A nanobody against a DUF4806 domain-containing protein

The surface this nanobody covers is made of helical stretches and an adjoining loop, with hydrophobic and charged side chains lying close together. It belongs to a DUF4806 domain-containing protein from the ant Cardiocondyla obscurior, and the sequence used may be a single domain. All structures here are computed, and every verdict on binding comes from a prediction of the interface, with nothing measured.

Target sequence: MNRKMDIIINMLSNGRANQNVLNMNNDYSLLPEFPLKNIKELNDFQHQLQRNVQIRKQFVSIQMYIFYFYLQKNKISIIGGTSYANKVQNIFKYILTDTLCLRLSWTGLKGTTAIKDTAIATIVTDYVTCVEQCTLDDVRKIIQEWLRHAGDRVKYQQNKS

Starting nanobody: QVQLQESGGGLVQPGGSLRLSCAASGSTISGYTMGWYRQAPGKQREQVATIKPDGGTAYADSVKGRFTISRDNAKNTVYLQMNSLKPEDTAVYYCNAIRLSDGLLEPSSWGQGTQVTVSS

Here is the predicted structure of the unmutated complex.
Amino acid sequence: MNRKMDIIINMLSNGRANQNVLNMNNDYSLLPEFPLKNIKELNDFQHQLQRNVQIRKQFVSIQMYIFYFYLQKNKISIIGGTSYANKVQNIFKYILTDTLCLRLSWTGLKGTTAIKDTAIATIVTDYVTCVEQCTLDDVRKIIQEWLRHAGDRVKYQQNKS
Amino acid sequence: QVQLQESGGGLVQPGGSLRLSCAASGSTISGYTMGWYRQAPGKQREQVATIKPDGGTAYADSVKGRFTISRDNAKNTVYLQMNSLKPEDTAVYYCNAIRLSDGLLEPSSWGQGTQVTVSS
């Protein structure tokens, strides 16, 4: 995982990015190791995001690299389709395990932890709506769908082994 | 520090039209993604339209085909043309701005909004 991110960062550093993008490679050290695995790690990261602007900047910046990594690995065209949906899904796949997603819902119903109004959800939503042609509700629906299907993804992984 | 002031609201009959304006000061809006939001009593604020610096737009399903967002960077103003108004469009309307600059998301503050009332 870290090796693949280093490769993507080096590609951006070597020909596509200005000085600020190069410095972003050096600034990911404040982020926790992703994916987050449990509610305690989620809450710890939430509190870090609330308290530290540099952690927020690193979290915003890494979302761009997650998207480029996904496109390269899958050879997907950047143009066409609902690219915001893929961007949201890949960010959430990167930052949260499926077993953690089982403990989450948008509003926190039936013993789950609410993700609505968290810094994590807000920053992802604000980033995607800023860089993609979509509304906040469009992003919210993708997040809700991702969380709702976590059980299906866990069952799929168990069946592959 | 972009500051936003909404105007153009009022009372209108169902099927009527209104044009809202969002005047910006303190900074140019040319690099910002602008949005219109609304909040009815007892409901959460919802985004109804957004427009990117390059002119790309998106709309909530409830207003597609009836509302049009536009921007005039020379006047530092964003507009919402609202046609075929329905009673469920009754709300306080707000504009908001956000940009991504050097890894930092920079949202504007919320203004006071402008009231739109659609009633027979």

Residues are numbered sequentially along each chain, without an antibody numbering scheme. At the start, the nanobody's CDR3 lies against target helix residues K57, V60, D126, Y127 and C130, while CDR2 follows the target loop from E132 to C134. In the framework, Q44 hydrogen bonds to target K116, Q47 to the backbone of target L136, and D61 forms a salt bridge with target K141. Every mutation is in the nanobody, and each mutant is made from and compared with the current lead, initially the starting sequence.

The first mutant is L100A, in CDR3, where the leucine rests against target Y127. Its predicted effect on binding is strongly unfavorable, and the mutation is dropped. The mutant cannot be placed on the target with confidence, so there are no new contacts to read. A methyl group probably cannot reach far enough to cover the aromatic ring as leucine does.

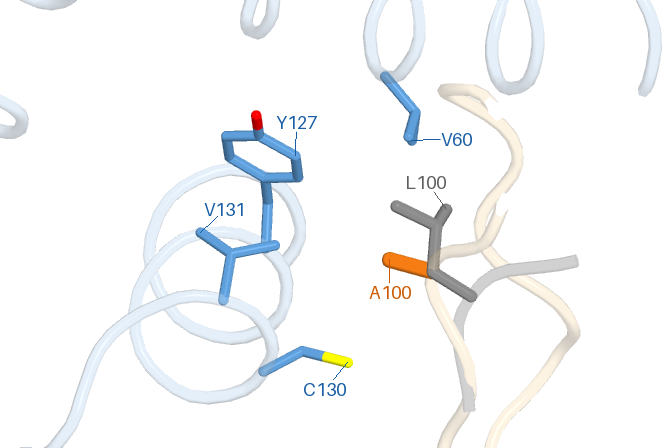
L100A near target V60, Y127, C130 and V131, with the old side chain gray, the new one orange and target residues blue. Here and below, any dashes link polar atoms that lie close in one sampled model; the description keeps to bonds found in a majority of the models.

The next mutant combines L100V with L105D, also in CDR3. L100 contacts target Y127, and L105 nestles among target V60, D126, Y127 and C130. According to the structural model, the pair greatly decreases binding, and the lead is unchanged. No reliable arrangement of the complex emerges. Valine shortens one hydrophobic contact, while aspartate brings a negative charge into a largely nonpolar patch beside D126. Either could be responsible.

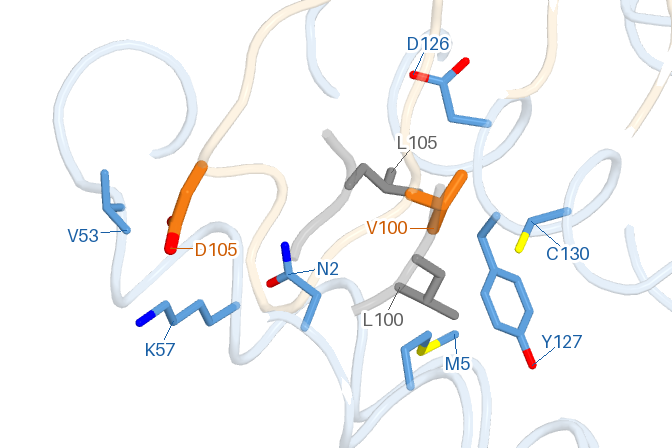
L100V and L105D, with target residues including K57, D126, Y127 and C130.

T50R and G56E come together in CDR2, where T50 only grazes target C134 and G56 only grazes target Q133. With these mutations, the modelled complex seems much more loosely bound, and both are discarded. The binding geometry becomes uncertain. Two long, charged side chains may be hard to fit where small residues approach the target loop, though their effects cannot be separated.

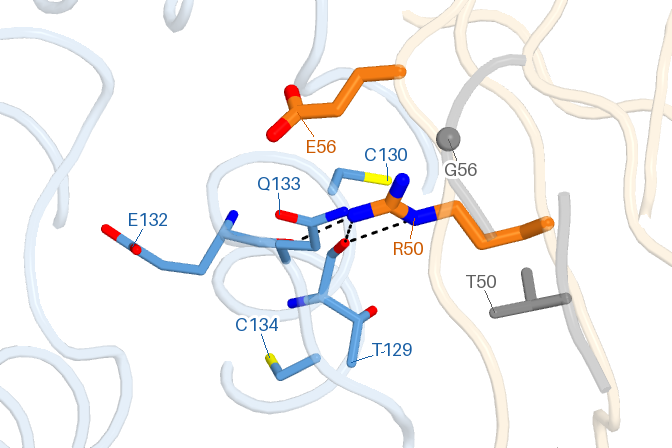
T50R and G56E beside target T129, C130, E132, Q133 and C134.

L100Q returns to the leucine that lies on target Y127. The computed effect on binding is highly unfavorable, so leucine stays. Again the model finds no dependable placement. Glutamine is roughly as large as leucine but ends in a polar amide, which suggests that this position needs hydrophobic character as well as reach.

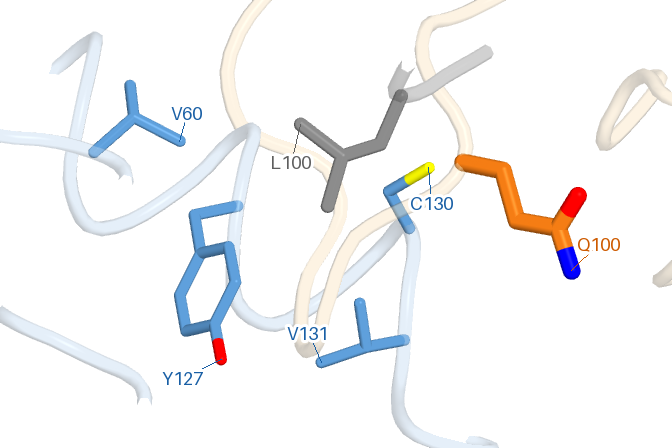
L100Q laid onto the earlier design's pose, with target V60, Y127, C130 and V131.

T33P alters a CDR1 threonine that lightly brushes target T129 and C130. The structural model predicts a large decrease in binding, and the mutation is not kept. It offers no trustworthy complex, and such faint original contacts do little to explain the loss. Proline removes both the hydroxyl and the backbone NH and restricts the chain, so it may disturb the local fold.

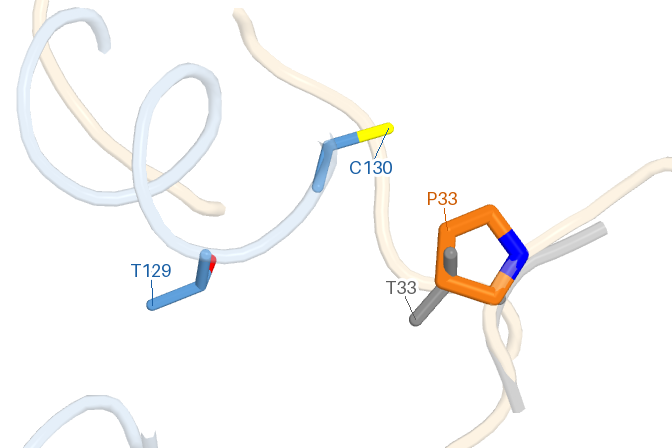
T33P laid onto the earlier design's pose, next to target T129 and C130.

A58L in CDR2 is paired with L104K in CDR3. A58 sits against target Q133 and C134, and L104 against target K57. With the pair, the complex is predicted to be far more loosely bound, and neither goes forward. Its arrangement is too uncertain to show contacts. Leucine could crowd the loop where alanine fits, or the new lysine could be repelled by K57.

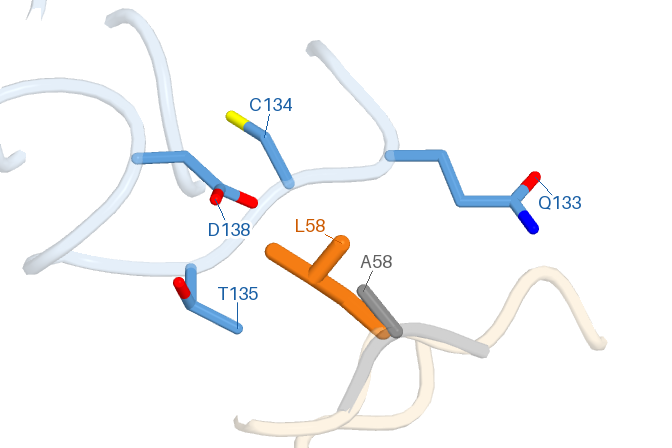
A58L laid onto the earlier design's pose, with target Q133, C134, T135 and D138.

T57L changes a CDR2 residue whose backbone hydrogen bonds to target Q133. The predicted effect is sharply unfavorable, and the lead stays as it is. No convincing bound position is found. Leucine has the same backbone groups as threonine, so any harm to that bond would be indirect, perhaps through a bulkier side chain shifting this part of CDR2.

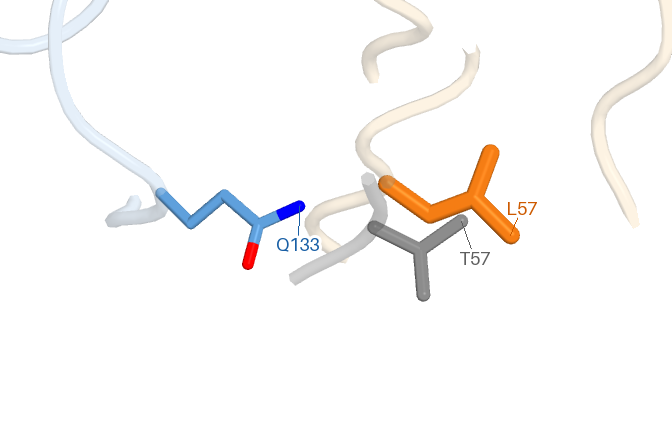
T57L beside target Q133.

Y59L replaces a CDR2 tyrosine that makes only glancing contact with target T135. According to the structural model, it increases binding, and this mutant becomes the current lead. Leucine touches T135 just as lightly, so the contacts at this position do not explain the gain. The smaller side chain might let neighboring residues settle differently.

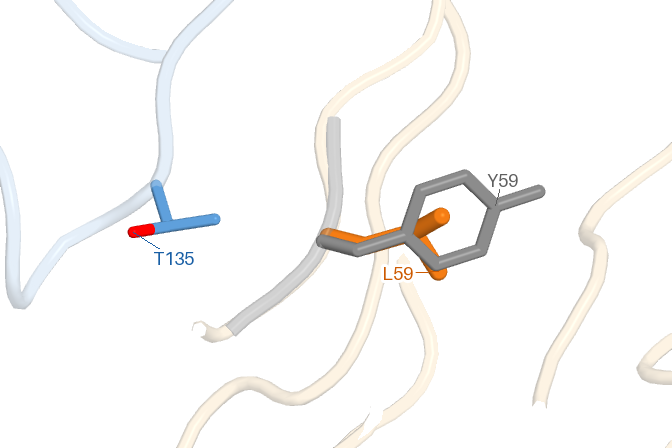
Y59L beside target T135.

T57L is now tried on the Y59L background, where the backbone of T57 still bonds to target Q133. The modelled complex seems far more loosely bound, and the mutation is again set aside. As before, the nanobody has no well-defined place on the target. The same result on both backgrounds supports the idea that leucine itself suits this position poorly.

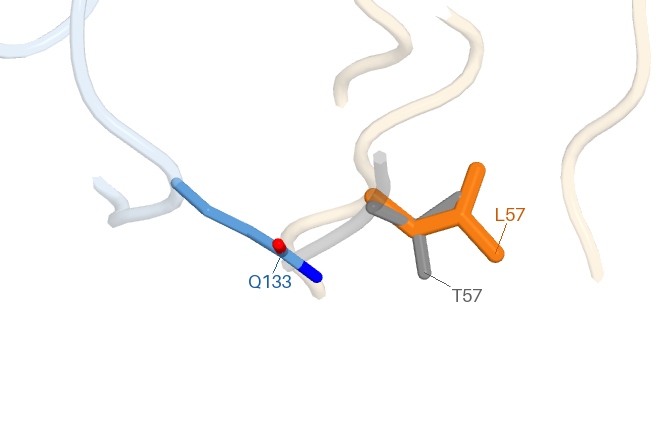
T57L on the Y59L background, beside target Q133.

T33N revisits CDR1. In the current lead, T33 lies against target C130 and hydrogen bonds to its backbone. The computed effect on binding is unfavorable, and threonine is retained. Asparagine keeps the contact with C130 but loses the hydrogen bond. Although its amide can form such bonds, it probably cannot match the position of threonine's hydroxyl. Proline also lacks that hydroxyl, so both results fit a preference for threonine.

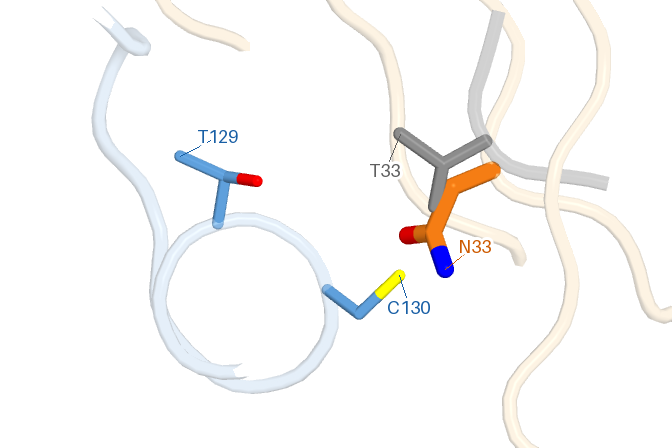
T33N with target T129 and C130.

D102K reverses the charge of a CDR3 residue that just skims target K57. In the structural model it greatly decreases binding, and it is not adopted. The complex cannot be modelled with confidence. Repulsion from K57 is plausible, since charges act at a distance, but the original contact is too slight to settle the matter, and a change in CDR3 shape is also possible.

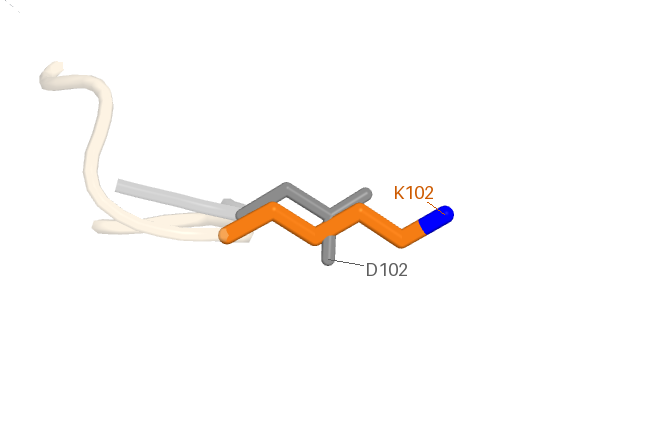
D102K laid onto the earlier design's pose, with no target residue close enough to be drawn.

The next mutant carries T57A and S108R. T57 makes the backbone bond to target Q133, while S108, in CDR3, has no lasting contact with the target. With both mutations, the predicted complex seems more tightly bound, and they join Y59L in the current lead. A57 preserves the backbone bond, consistent with a position that accepts small side chains. R108 forms a salt bridge with target D126, an acid that I98 and L105 were already lying against. That new charge pair is an appealing explanation, but neither mutation is tested alone, so the gain belongs to the two together.

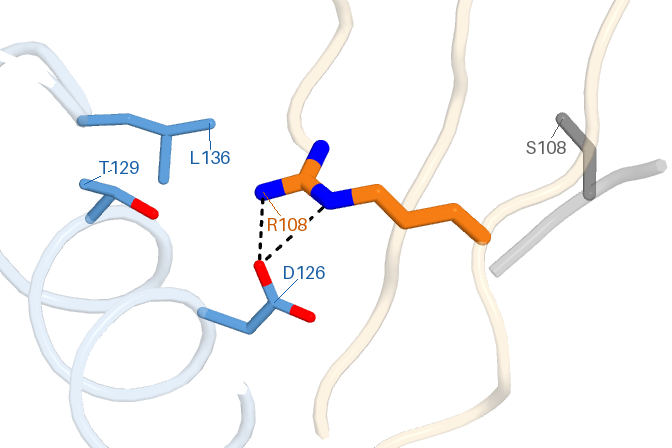
S108R with target D126, T129 and L136, the old binder laid onto the new pose.

R99W and G103M both enlarge the hydrophobic surface of CDR3. R99 makes marginal contact with target C130, and G103 with target K57, V60 and S61. Their predicted effect on binding is strongly unfavorable, and the lead is unchanged. W99 finds no steady partner. M103 does settle against target V60, S61 and M64, but L105 loses its contact with C130. The new bulk, or the loss of glycine's flexibility, may pull CDR3 out of position, though the blame cannot be assigned to one mutation.

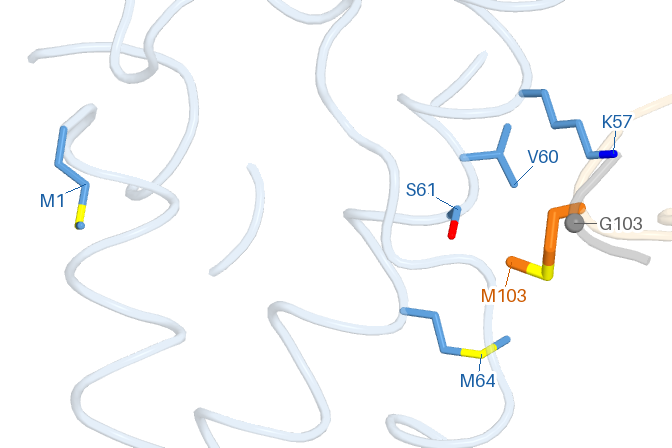
G103M with target M1, K57, V60, S61 and M64.

L100I swaps the leucine on target Y127 for its isomer. According to the structural model, binding is essentially unaffected, and the lead keeps leucine. I100 contacts both Y127 and C130. Meanwhile L105 gains target I123 and gives up C130, and Q44 loses its hydrogen bond to target K116. These changes appear to balance out. Set beside alanine, glutamine and the valine double mutant, the result suggests that position 100 needs a hydrophobic side chain of about leucine's size, with some freedom in branching.

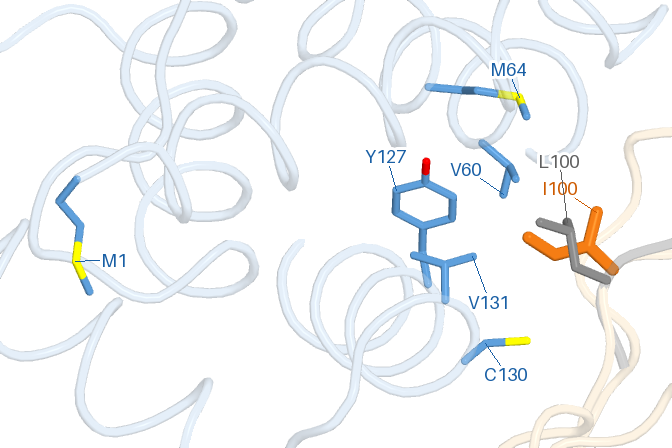
L100I among target residues including V60, M64, Y127, C130 and V131.

K52M changes a CDR2 lysine that, in the current lead, hydrogen bonds to the backbone of target V131 and lies along E132 and Q133. With K52M, the modelled complex seems more tightly bound, and the mutation is carried forward. Methionine gives up that hydrogen bond but fits against C130, V131, E132 and Q133, while the Q44 bond to target K116 is lost. Burying a lysine's charge is costly, and an uncharged chain of similar length probably covers this junction of helix and loop at lower cost, even with the acidic E132 nearby.

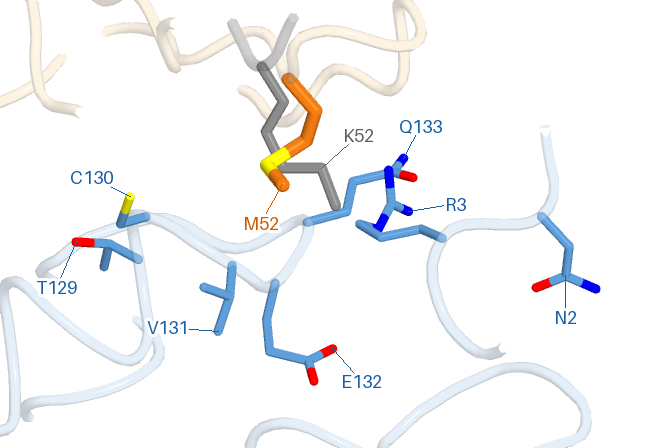
K52M with target residues including T129, C130, V131, E132 and Q133.

L105N alters the CDR3 leucine held among target V60, D126, Y127 and C130. The computed effect on binding is severely unfavorable, and leucine remains. No credible bound arrangement is obtained. Asparagine is close to leucine in shape but polar and uncharged, so losing hydrophobic contact here seems to be enough to do serious harm. That also fits the earlier mutant containing L105D.

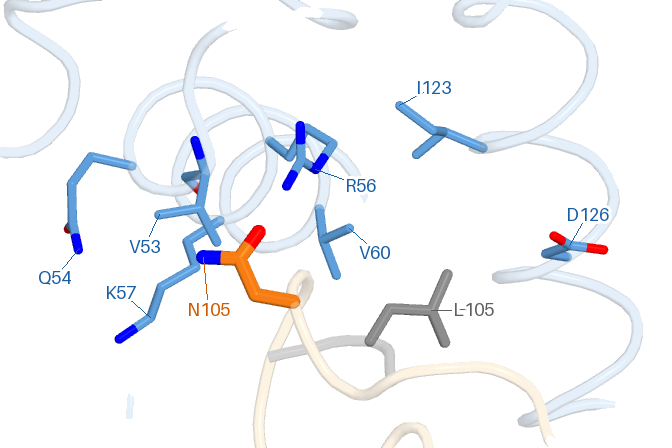
L105N laid onto the earlier design's pose, with target residues including K57, V60, I123 and D126.

The best design overall carries K52M, T57A, Y59L and S108R. It is predicted to bind far better than the starting nanobody, although its interface is modelled with only moderate confidence.

Final nanobody: QVQLQESGGGLVQPGGSLRLSCAASGSTISGYTMGWYRQAPGKQREQVATIMPDGGAALADSVKGRFTISRDNAKNTVYLQMNSLKPEDTAVYYCNAIRLSDGLLEPRSWGQGTQVTVSS

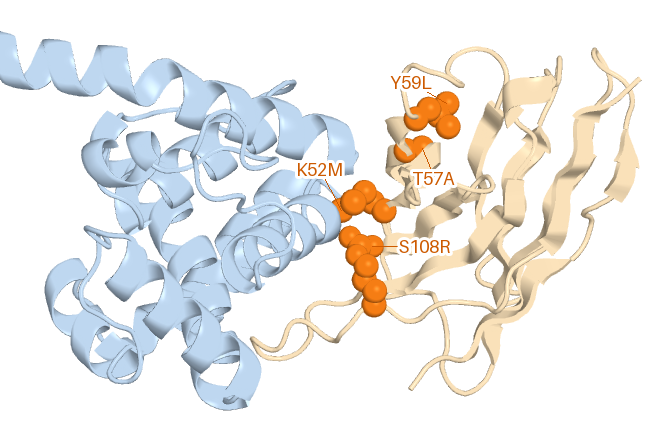
The whole final complex, with the target pale blue, the nanobody pale orange and side chains that differ from the start as orange spheres.

The predictions favor a binder that covers the target's hydrophobic patch around V60, M64, Y127 and C130 with sizeable aliphatic side chains: leucine or isoleucine at nanobody position 100 and leucine at 105. Around that patch, they favor threonine at 33 to bond with the target's C130 backbone and methionine at 52 to lie along C130 to Q133. They also favor a small residue at 57, whose backbone bonds to target Q133, and leucine over tyrosine at 59, for reasons that remain unclear. Arginine at 108, supported only in combination with T57A, pairs with target D126 and hydrogen bonds to T129 in the final model. The framework adds Y37 and Q47 against target L136 and the salt bridge from D61 to target K141, none of them tested by mutation.

The predictions argue against small or polar residues at 100, polar residues at 105, leucine at 57, proline or asparagine at 33, and lysine at 102. The combinations T50R with G56E, A58L with L104K, and R99W with G103M are also disfavored, which counsels caution with added bulk or charge where small residues already lie close to the target.